Substitutions in a minibinder against a Nonomuraea acetyltransferase

The site on this Nonomuraea acetyltransferase posed a mixed chemical problem: aromatic and aliphatic side chains lay among charges of both signs and exposed loop backbone. A binder had to cover the nonpolar surface without leaving polar groups unpaired. All structures and outcomes here were computed, and none was measured in a laboratory.

Target sequence: MNGTQIRPIRPEDEAAFTRFLTGLSLQTQVMRFFTGLGRPSPTLVHHLMKEALIAVREGEIVGHAMAFPGGTLGADIEIGVVVADQWQGFGLGPKLIDAVLMRAWLRGAQTVGMDVLGENRRVLRMIRRTWPEARLQVSSGSVEVVAMINAAVLFAE

Starting binder, 76 residues: SEEEEAKRAIKEFIEFAKEMREEKEKGKSSGRGVRRLVRQEYRHKEARVASFKSPELRKLAEEILKRLLKIFLNIL

Here is the predicted structure of the unmutated complex.
Amino acid sequence: MNGTQIRPIRPEDEAAFTRFLTGLSLQTQVMRFFTGLGRPSPTLVHHLMKEALIAVREGEIVGHAMAFPGGTLGADIEIGVVVADQWQGFGLGPKLIDAVLMRAWLRGAQTVGMDVLGENRRVLRMIRRTWPEARLQVSSGSVEVVAMINAAVLFAE
Amino acid sequence: SEEEEAKRAIKEFIEFAKEMREEKEKGKSSGRGVRRLVRQEYRHKEARVASFKSPELRKLAEEILKRLLKIFLNIL
Repeated sequence: MNGTQIRPIRPEDEAAFTRFLTGLSLQTQVMRFFTGLGRPSPTLVHHLMKEALIAVREGEIVGHAMAFPGGTLGADIEIGVVVADQWQGFGLGPKLIDAVLMRAWLRGAQTVGMDVLGENRRVLRMIRRTWPEARLQVSSGSVEVVAMINAAVLFAE
Repeated sequence: SEEEEAKRAIKEFIEFAKEMREEKEKGKSSGRGVRRLVRQEYRHKEARVASFKSPELRKLAEEILKRLLKIFLNIL
């Protein structure tokens, strides 16, 4: 994705980030959050801004990634990633994942967890390709995933 | 101080969980989704409290956050 910059979110990005979240389709919101968000409140917006990375293109936010301590199946961190509907399918999701995992690995994380709706076939296929040895466990309509962070792959340019 | 930071973390968690309950009650968000968001906020607050130098304050704040999580998950 030429012309796209990935960087940490800053407080002054709040308005642009709110527009990004509001602009996601209901389906994209459900796949990321397991629920629609409607018009997200400032409280929810601030929750999602905590140590987040954003993808920026032409002054607009087009993607978001974040990590939480702990997570599914005993992982060191859990991650969430979302890309604006019109930019999906161009490889931006994997780039955001790589960026958030590199930062987590530098902070000492060795494993990453993900909790993915079972119907999110595109993300589940990406996970299978990216982490063929990941542990998967089906739980109440979602798939809990734990994978090893591969620093050699993350730092390959 | 760490005591003021603990009170702030606890207050912020309560406010977040209450807002998620309101979103669920309005029918704009599912219970599954709001519980997931509340668990994520809990982990963030727990990590903040876990870094405290005072072992007694750390233990107390962690116990309060854990109990609050259980309460909110039972009503969400």

Each trial altered the current lead, meaning the best design up to that point. All substitutions were in the binder.

Trial 1. Given E19K+K28L+L37T, the binder was predicted to bind worse than the starting design. Binder E19 had hydrogen-bonded to target S41 and T43, binder L37 had rested against target L44, and binder K28 had made little contact. The variant could not be placed reliably, and no single substitution could be blamed.

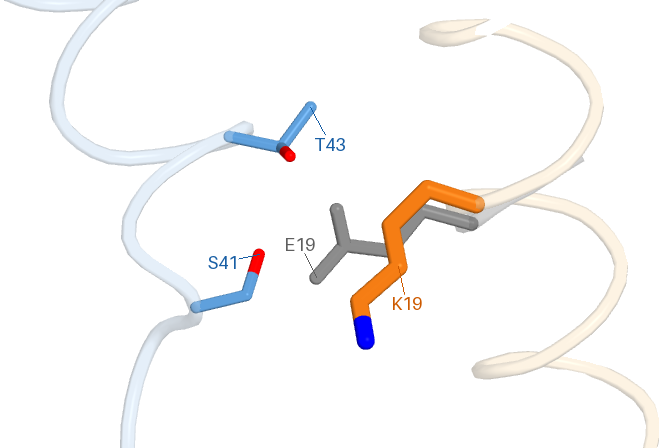
E19K beside target S41 and T43, with the old side chain in gray, the new one in orange and target residues in blue. Only one of the repeated predictions is pictured each time, with dashes for its possible hydrogen bonds; the discussion ignores those that don't recur across predictions.

Trial 2. Benchmarked against the current lead, E19D+H44L ranked far higher for predicted binding. In helix 2, binder H44 had touched target K50, whereas leucine also reached target F68, plausibly a better nonpolar match. In helix 1, the shorter D19 kept the hydrogen bond to target T43 but not S41. Binder E41 lost its salt bridge to target K50. Both substitutions were carried forward, their separate contributions unresolved.

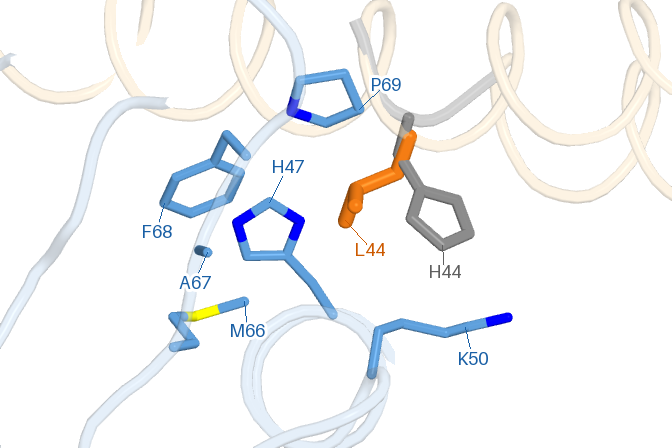
H44L among target H47, K50, F68 and P69.

Trial 3. As for F16L+E41D+K45M, the binder ended up with weaker modelled binding. Binder L16 touched target T43, L44 and H47 as phenylalanine had. Binder D41 kept the hydrogen bond to target H47 and added a salt bridge to target K50, while K45M removed a like charge beside that lysine. These apparently favorable contacts did not explain the decline.

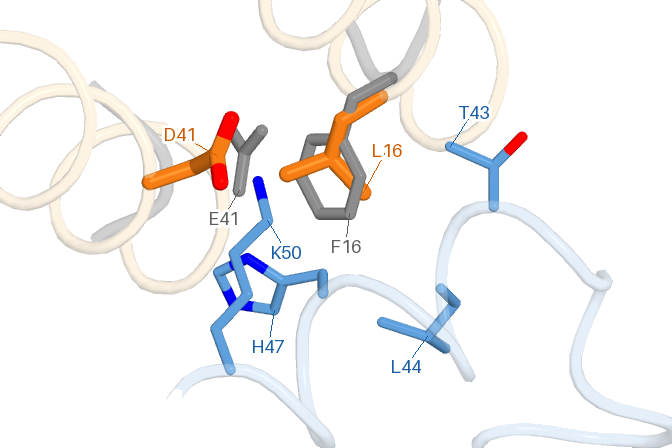
F16L+E41D with target T43, L44, H47 and K50.

Trial 4. With E12F+F16A+R36Q, the binder was expected to bind far worse, and no dependable pose emerged. Binder E12 had lacked a steady partner, but F16 had covered target T43, L44 and H47, and binder R36 had engaged target F34, D115 and the R32 backbone. Shortening either of these two side chains may have removed useful packing.

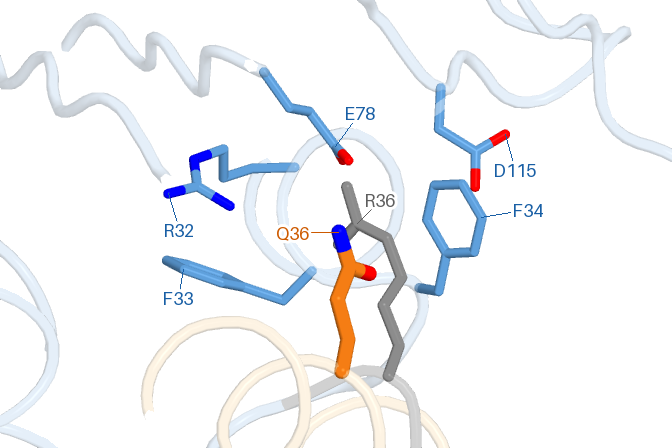
R36Q laid onto the earlier pose, near target R32, F34 and D115.

Trial 5. Against the current lead, K28S+L37N+R43K ranked far lower for predicted binding. Binder R43 had paired with target E78 and hydrogen-bonded to the target P69 backbone. The variant's position was uncertain. As in trial 1, a polar replacement for binder L37 may have suited target L44 poorly, although both trials also changed binder K28.

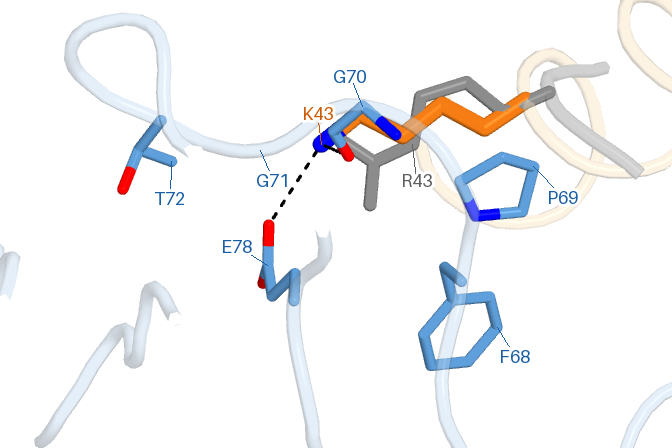
R43K near target F68, P69 and E78.

Trial 6. For R36F+L44I, computed binding ended up far weaker. Binder F36 lay against target F33, F34 and D115 but lacked arginine's salt bridge and backbone hydrogen bond. Binder I44 kept target F68 and lost K50, perhaps because isoleucine branches closer to the backbone. Hydrogen bonds from binder D19, S29 and R32 also disappeared, suggesting a wider disturbance.

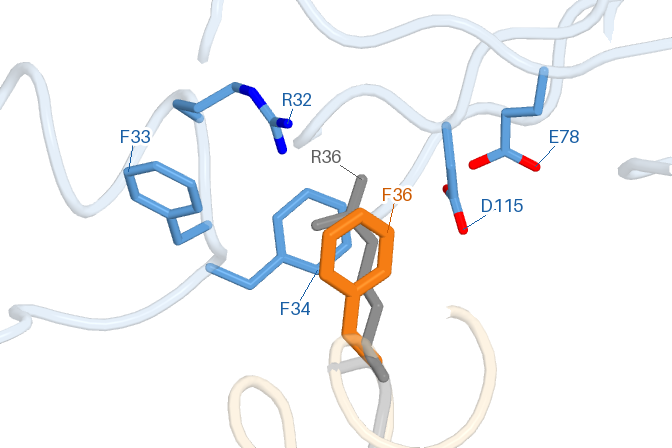
R36F beside target R32, F33, F34 and D115.

Trial 7. Once given Q40A+L44E+A47K, the binder was predicted to bind far worse. Binder Q40 and L44 had both contacted target F68, and binder A47 had sat against target P69. No reliable complex was obtained, but trimming one side chain and charging two others probably suited this nonpolar patch poorly.

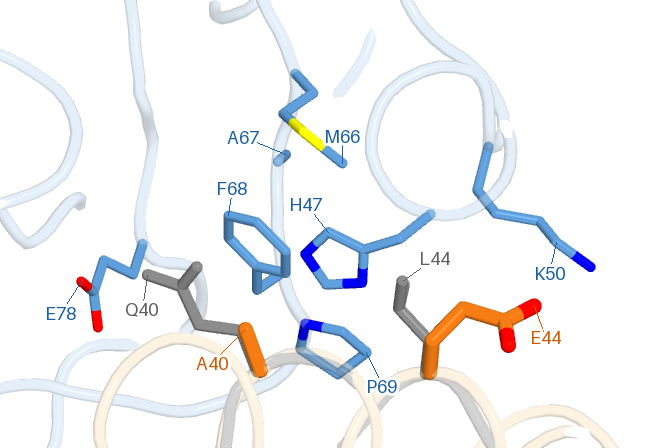
L44E+Q40A laid onto the earlier pose, near target H47, K50, F68 and P69.

Trial 8. Compared with the current lead, R36K+Q40E+R43L ranked higher for predicted binding. Binder E40 retained target F68 and added a salt bridge to target R32 and a hydrogen bond to target H47. Binder K36 lay against target F33 and F34, and binder L43 against target F68 and G71. These contacts apparently outweighed the loss of the arginines' salt bridges to target D115 and E78. All three substitutions were carried forward.

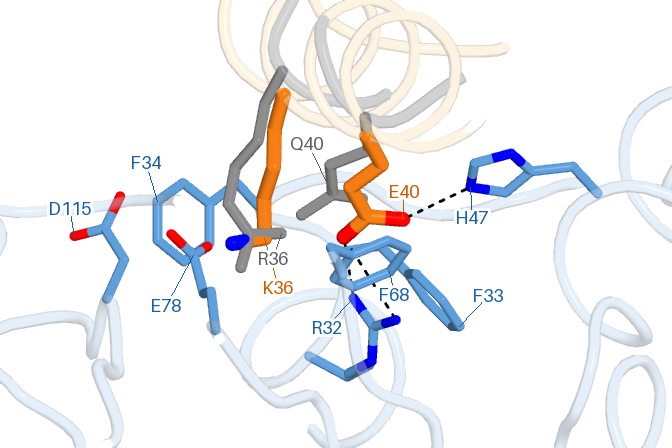
R36K+Q40E with target R32, F33, F34, H47 and F68.

Trial 9. As for D19N+E40R+L43G, modelled binding ended up far worse, with no trustworthy pose. E40R put a positive charge where glutamate had paired with target R32, inviting repulsion. L43G removed a side chain from target F68 and may have loosened helix 2, while D19N neutralized the partner of target S41.

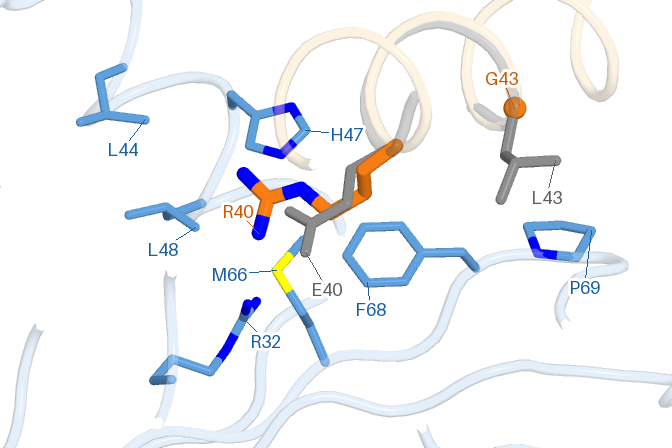
E40R+L43G laid onto the earlier pose, near target R32, H47 and F68.

Trial 10. Given K18E+S30T, the binder was expected to bind about as well as before. Binder position 18 had no steady partner with either charge. In the loop, T30 preserved serine's hydrogen bonds to the target F34 backbone and T35, and added packing against T35 without evident benefit. Neither substitution was kept.

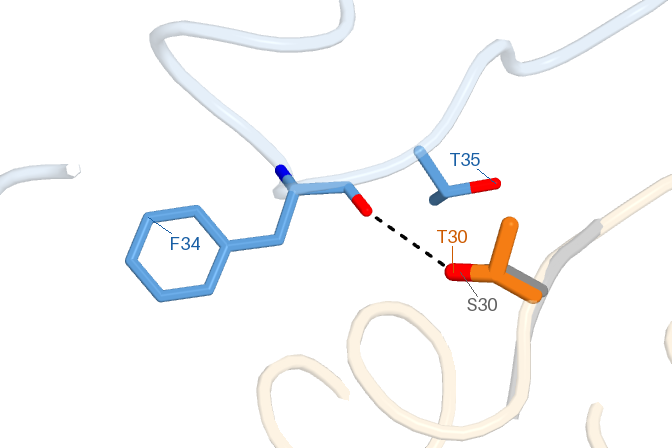
S30T beside target F34 and T35.

Trial 11. Benchmarked against the current lead, D19E+R32N+E41D ranked lower for predicted binding. Binder R32 had leaned on target F34, which the shorter asparagine only grazed. That loss may have mattered, since binder E19 added a hydrogen bond to target T43 and binder D41 kept the one to target H47. However, E41D had also featured in the decline in trial 3.

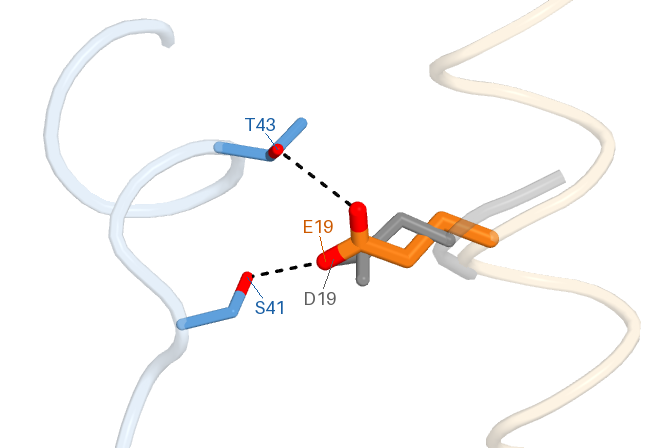
D19E beside target S41 and T43.

Trial 12. With R32M+L43N+A47D, the binder ended up with far weaker computed binding. Binder M32 kept target F34 and also reached L117 and G141, but binder N43 only brushed target F68 and G71, where leucine had packed. Binder D47 set a charge against target P69. Added polarity on this nonpolar patch was a plausible cause.

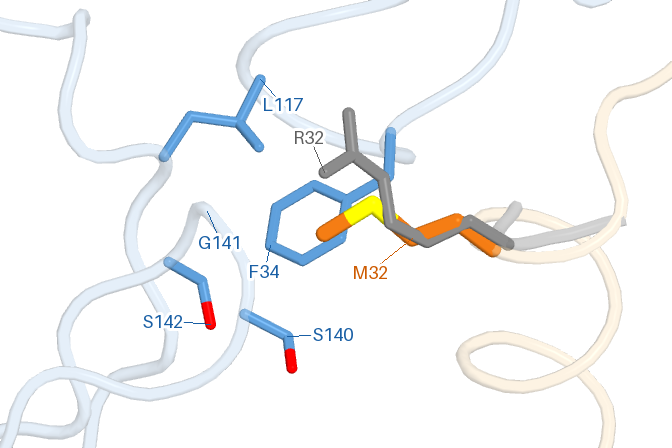
R32M among target F34, L117 and G141.

Trial 13. On receiving D19Y+E23L+S29N, the binder was predicted to bind far worse. Binder Y19 still hydrogen-bonded to target S41, and binder N29 kept the bond to the target G36 backbone while adding one to T35. E23L gave up only a marginal contact with target L37. The contacts did not account for so large a drop.

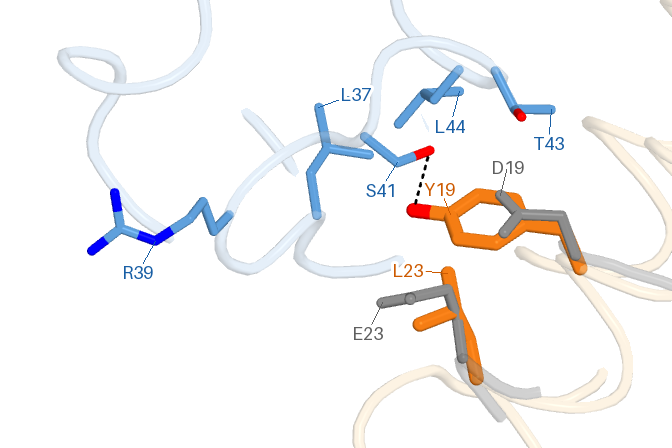
D19Y+E23L near target L37, S41 and T43.

Trial 14. Relative to the current lead, D19E+E40D+L44V ranked far lower for predicted binding and had no well-defined pose. Each substitution preserved charge, which pointed to side-chain length or shape. Binder D40 may have fallen short of target R32 and H47, and binder V44 short of target K50 and F68. Both residues also favor helices less than those they replaced.

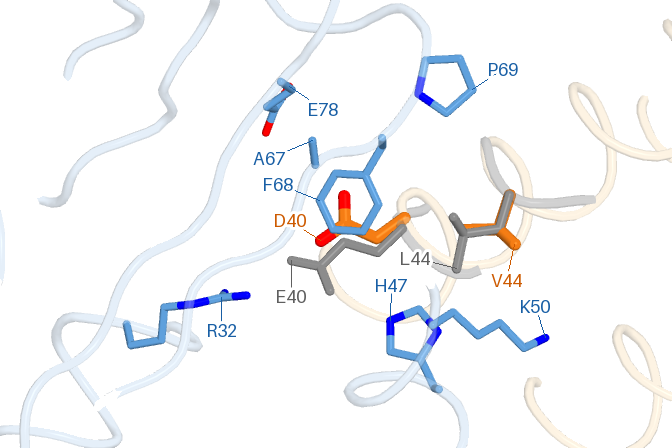
E40D+L44V with target R32, H47, K50 and F68.

Trial 15. As for S30I+E41Q+L43F, modelled binding ended up far worse. Lacking a hydroxyl, binder I30 lost the hydrogen bond to the target F34 backbone. The bulkier F43 contacted target G70 in place of F68 and G71, while binder Q41 still bonded to target H47. Either of the first two changes could have contributed.

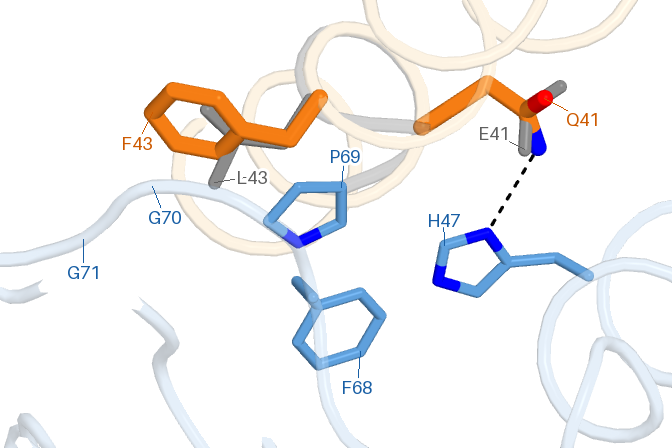
L43F+E41Q near target H47, F68, G70 and G71.

Trial 16. Given M20S+S29T+G33F, the binder was expected to bind far worse, and its placement became unreliable. Binder G33 had lightly touched target F33, F34 and T35, possibly leaving no room for a ring. Binder S29 had bonded to the target G36 backbone and binder M20 had skimmed target S41 and L44, so other causes remained open.

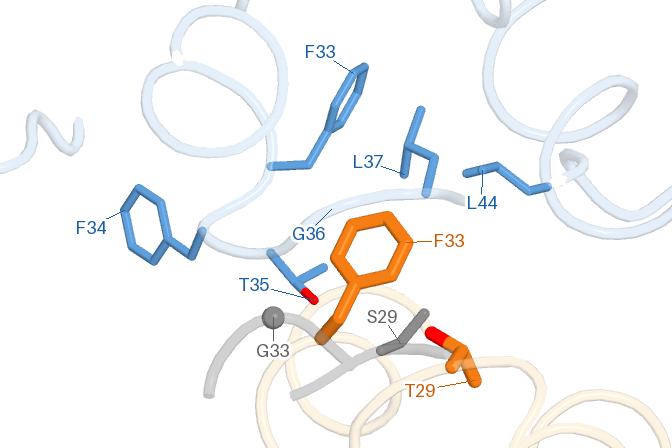
G33F+S29T beside target F33, F34, T35 and G36.

Trial 17. Set against the current lead, S29H+L60A+L69Y ranked higher for predicted binding. Binder H29 kept serine's hydrogen bond to the target G36 backbone and added packing against target L37. Binder K28 gained a hydrogen bond to the target R39 backbone, and binder R39 a salt bridge to target E78. Positions 60 and 69 in helix 3 had no steady target contact before or after, but indirect effects could not be excluded. All three substitutions were kept.

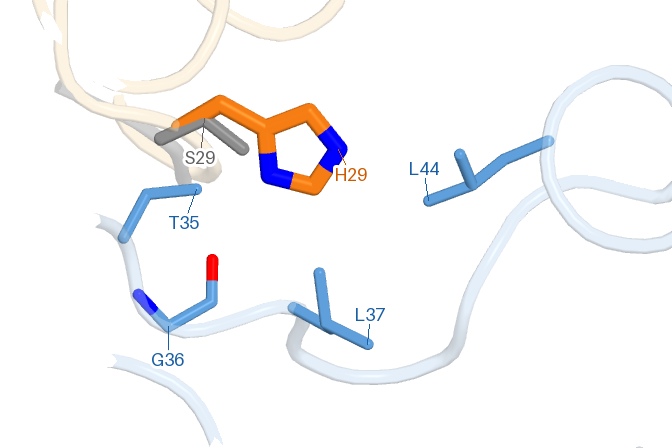
S29H with target T35, G36, L37 and L44.

The best design overall carried E19D+S29H+R36K+Q40E+R43L+H44L+L60A+L69Y. It ranked far above the start for predicted binding, and its interface was modelled with confidence.

Final sequence: SEEEEAKRAIKEFIEFAKDMREEKEKGKHSGRGVRKLVREEYLLKEARVASFKSPELRKAAEEILKRLYKIFLNIL

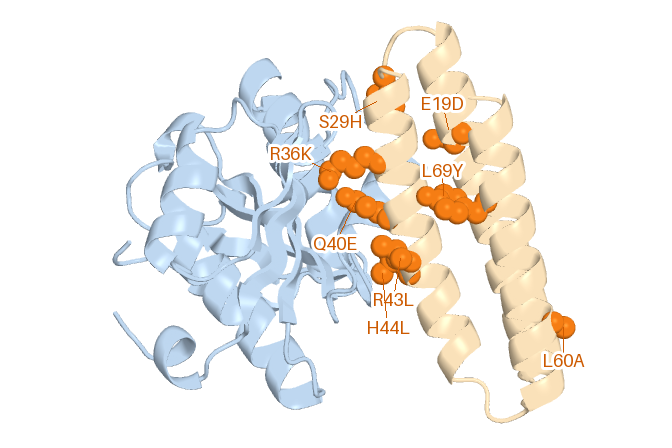
The final complex, with the target in pale blue, the binder in pale orange and side chains that differ from the start as orange spheres.

The predictions favored an interface centered on binder helix 2, although substitutions were always grouped, so preferences at single positions remain inferences. Around target F68 and P69, they favored leucines at binder positions 43 and 44 and a small alanine at 47. Glutamate at binder 40 reached target R32 and H47, and glutamate at 41 also bonded to that histidine. The long side chains of binder R32 and K36 covered target F34, while nonpolar binder F16 and L37 covered target L44. Elsewhere, the favored design offered aspartate at 19 to target S41 and T43, and hydrogen-bond donors to the target's loop backbone: histidine at 29 and serine at 30, where threonine was tolerated.

The predictions disfavored variants with polar residues at binder 37, charges at 44 or 47, a shortened or positive residue at 40, or aromatic rings at 33, 36 or 43. Variants with isoleucine or valine at 44, glycine or asparagine at 43, or a smaller residue at 16 also ranked lower. Added contacts did not reliably improve predicted binding, and this target appeared to need the appropriate side-chain length and shape as well as complementary charge.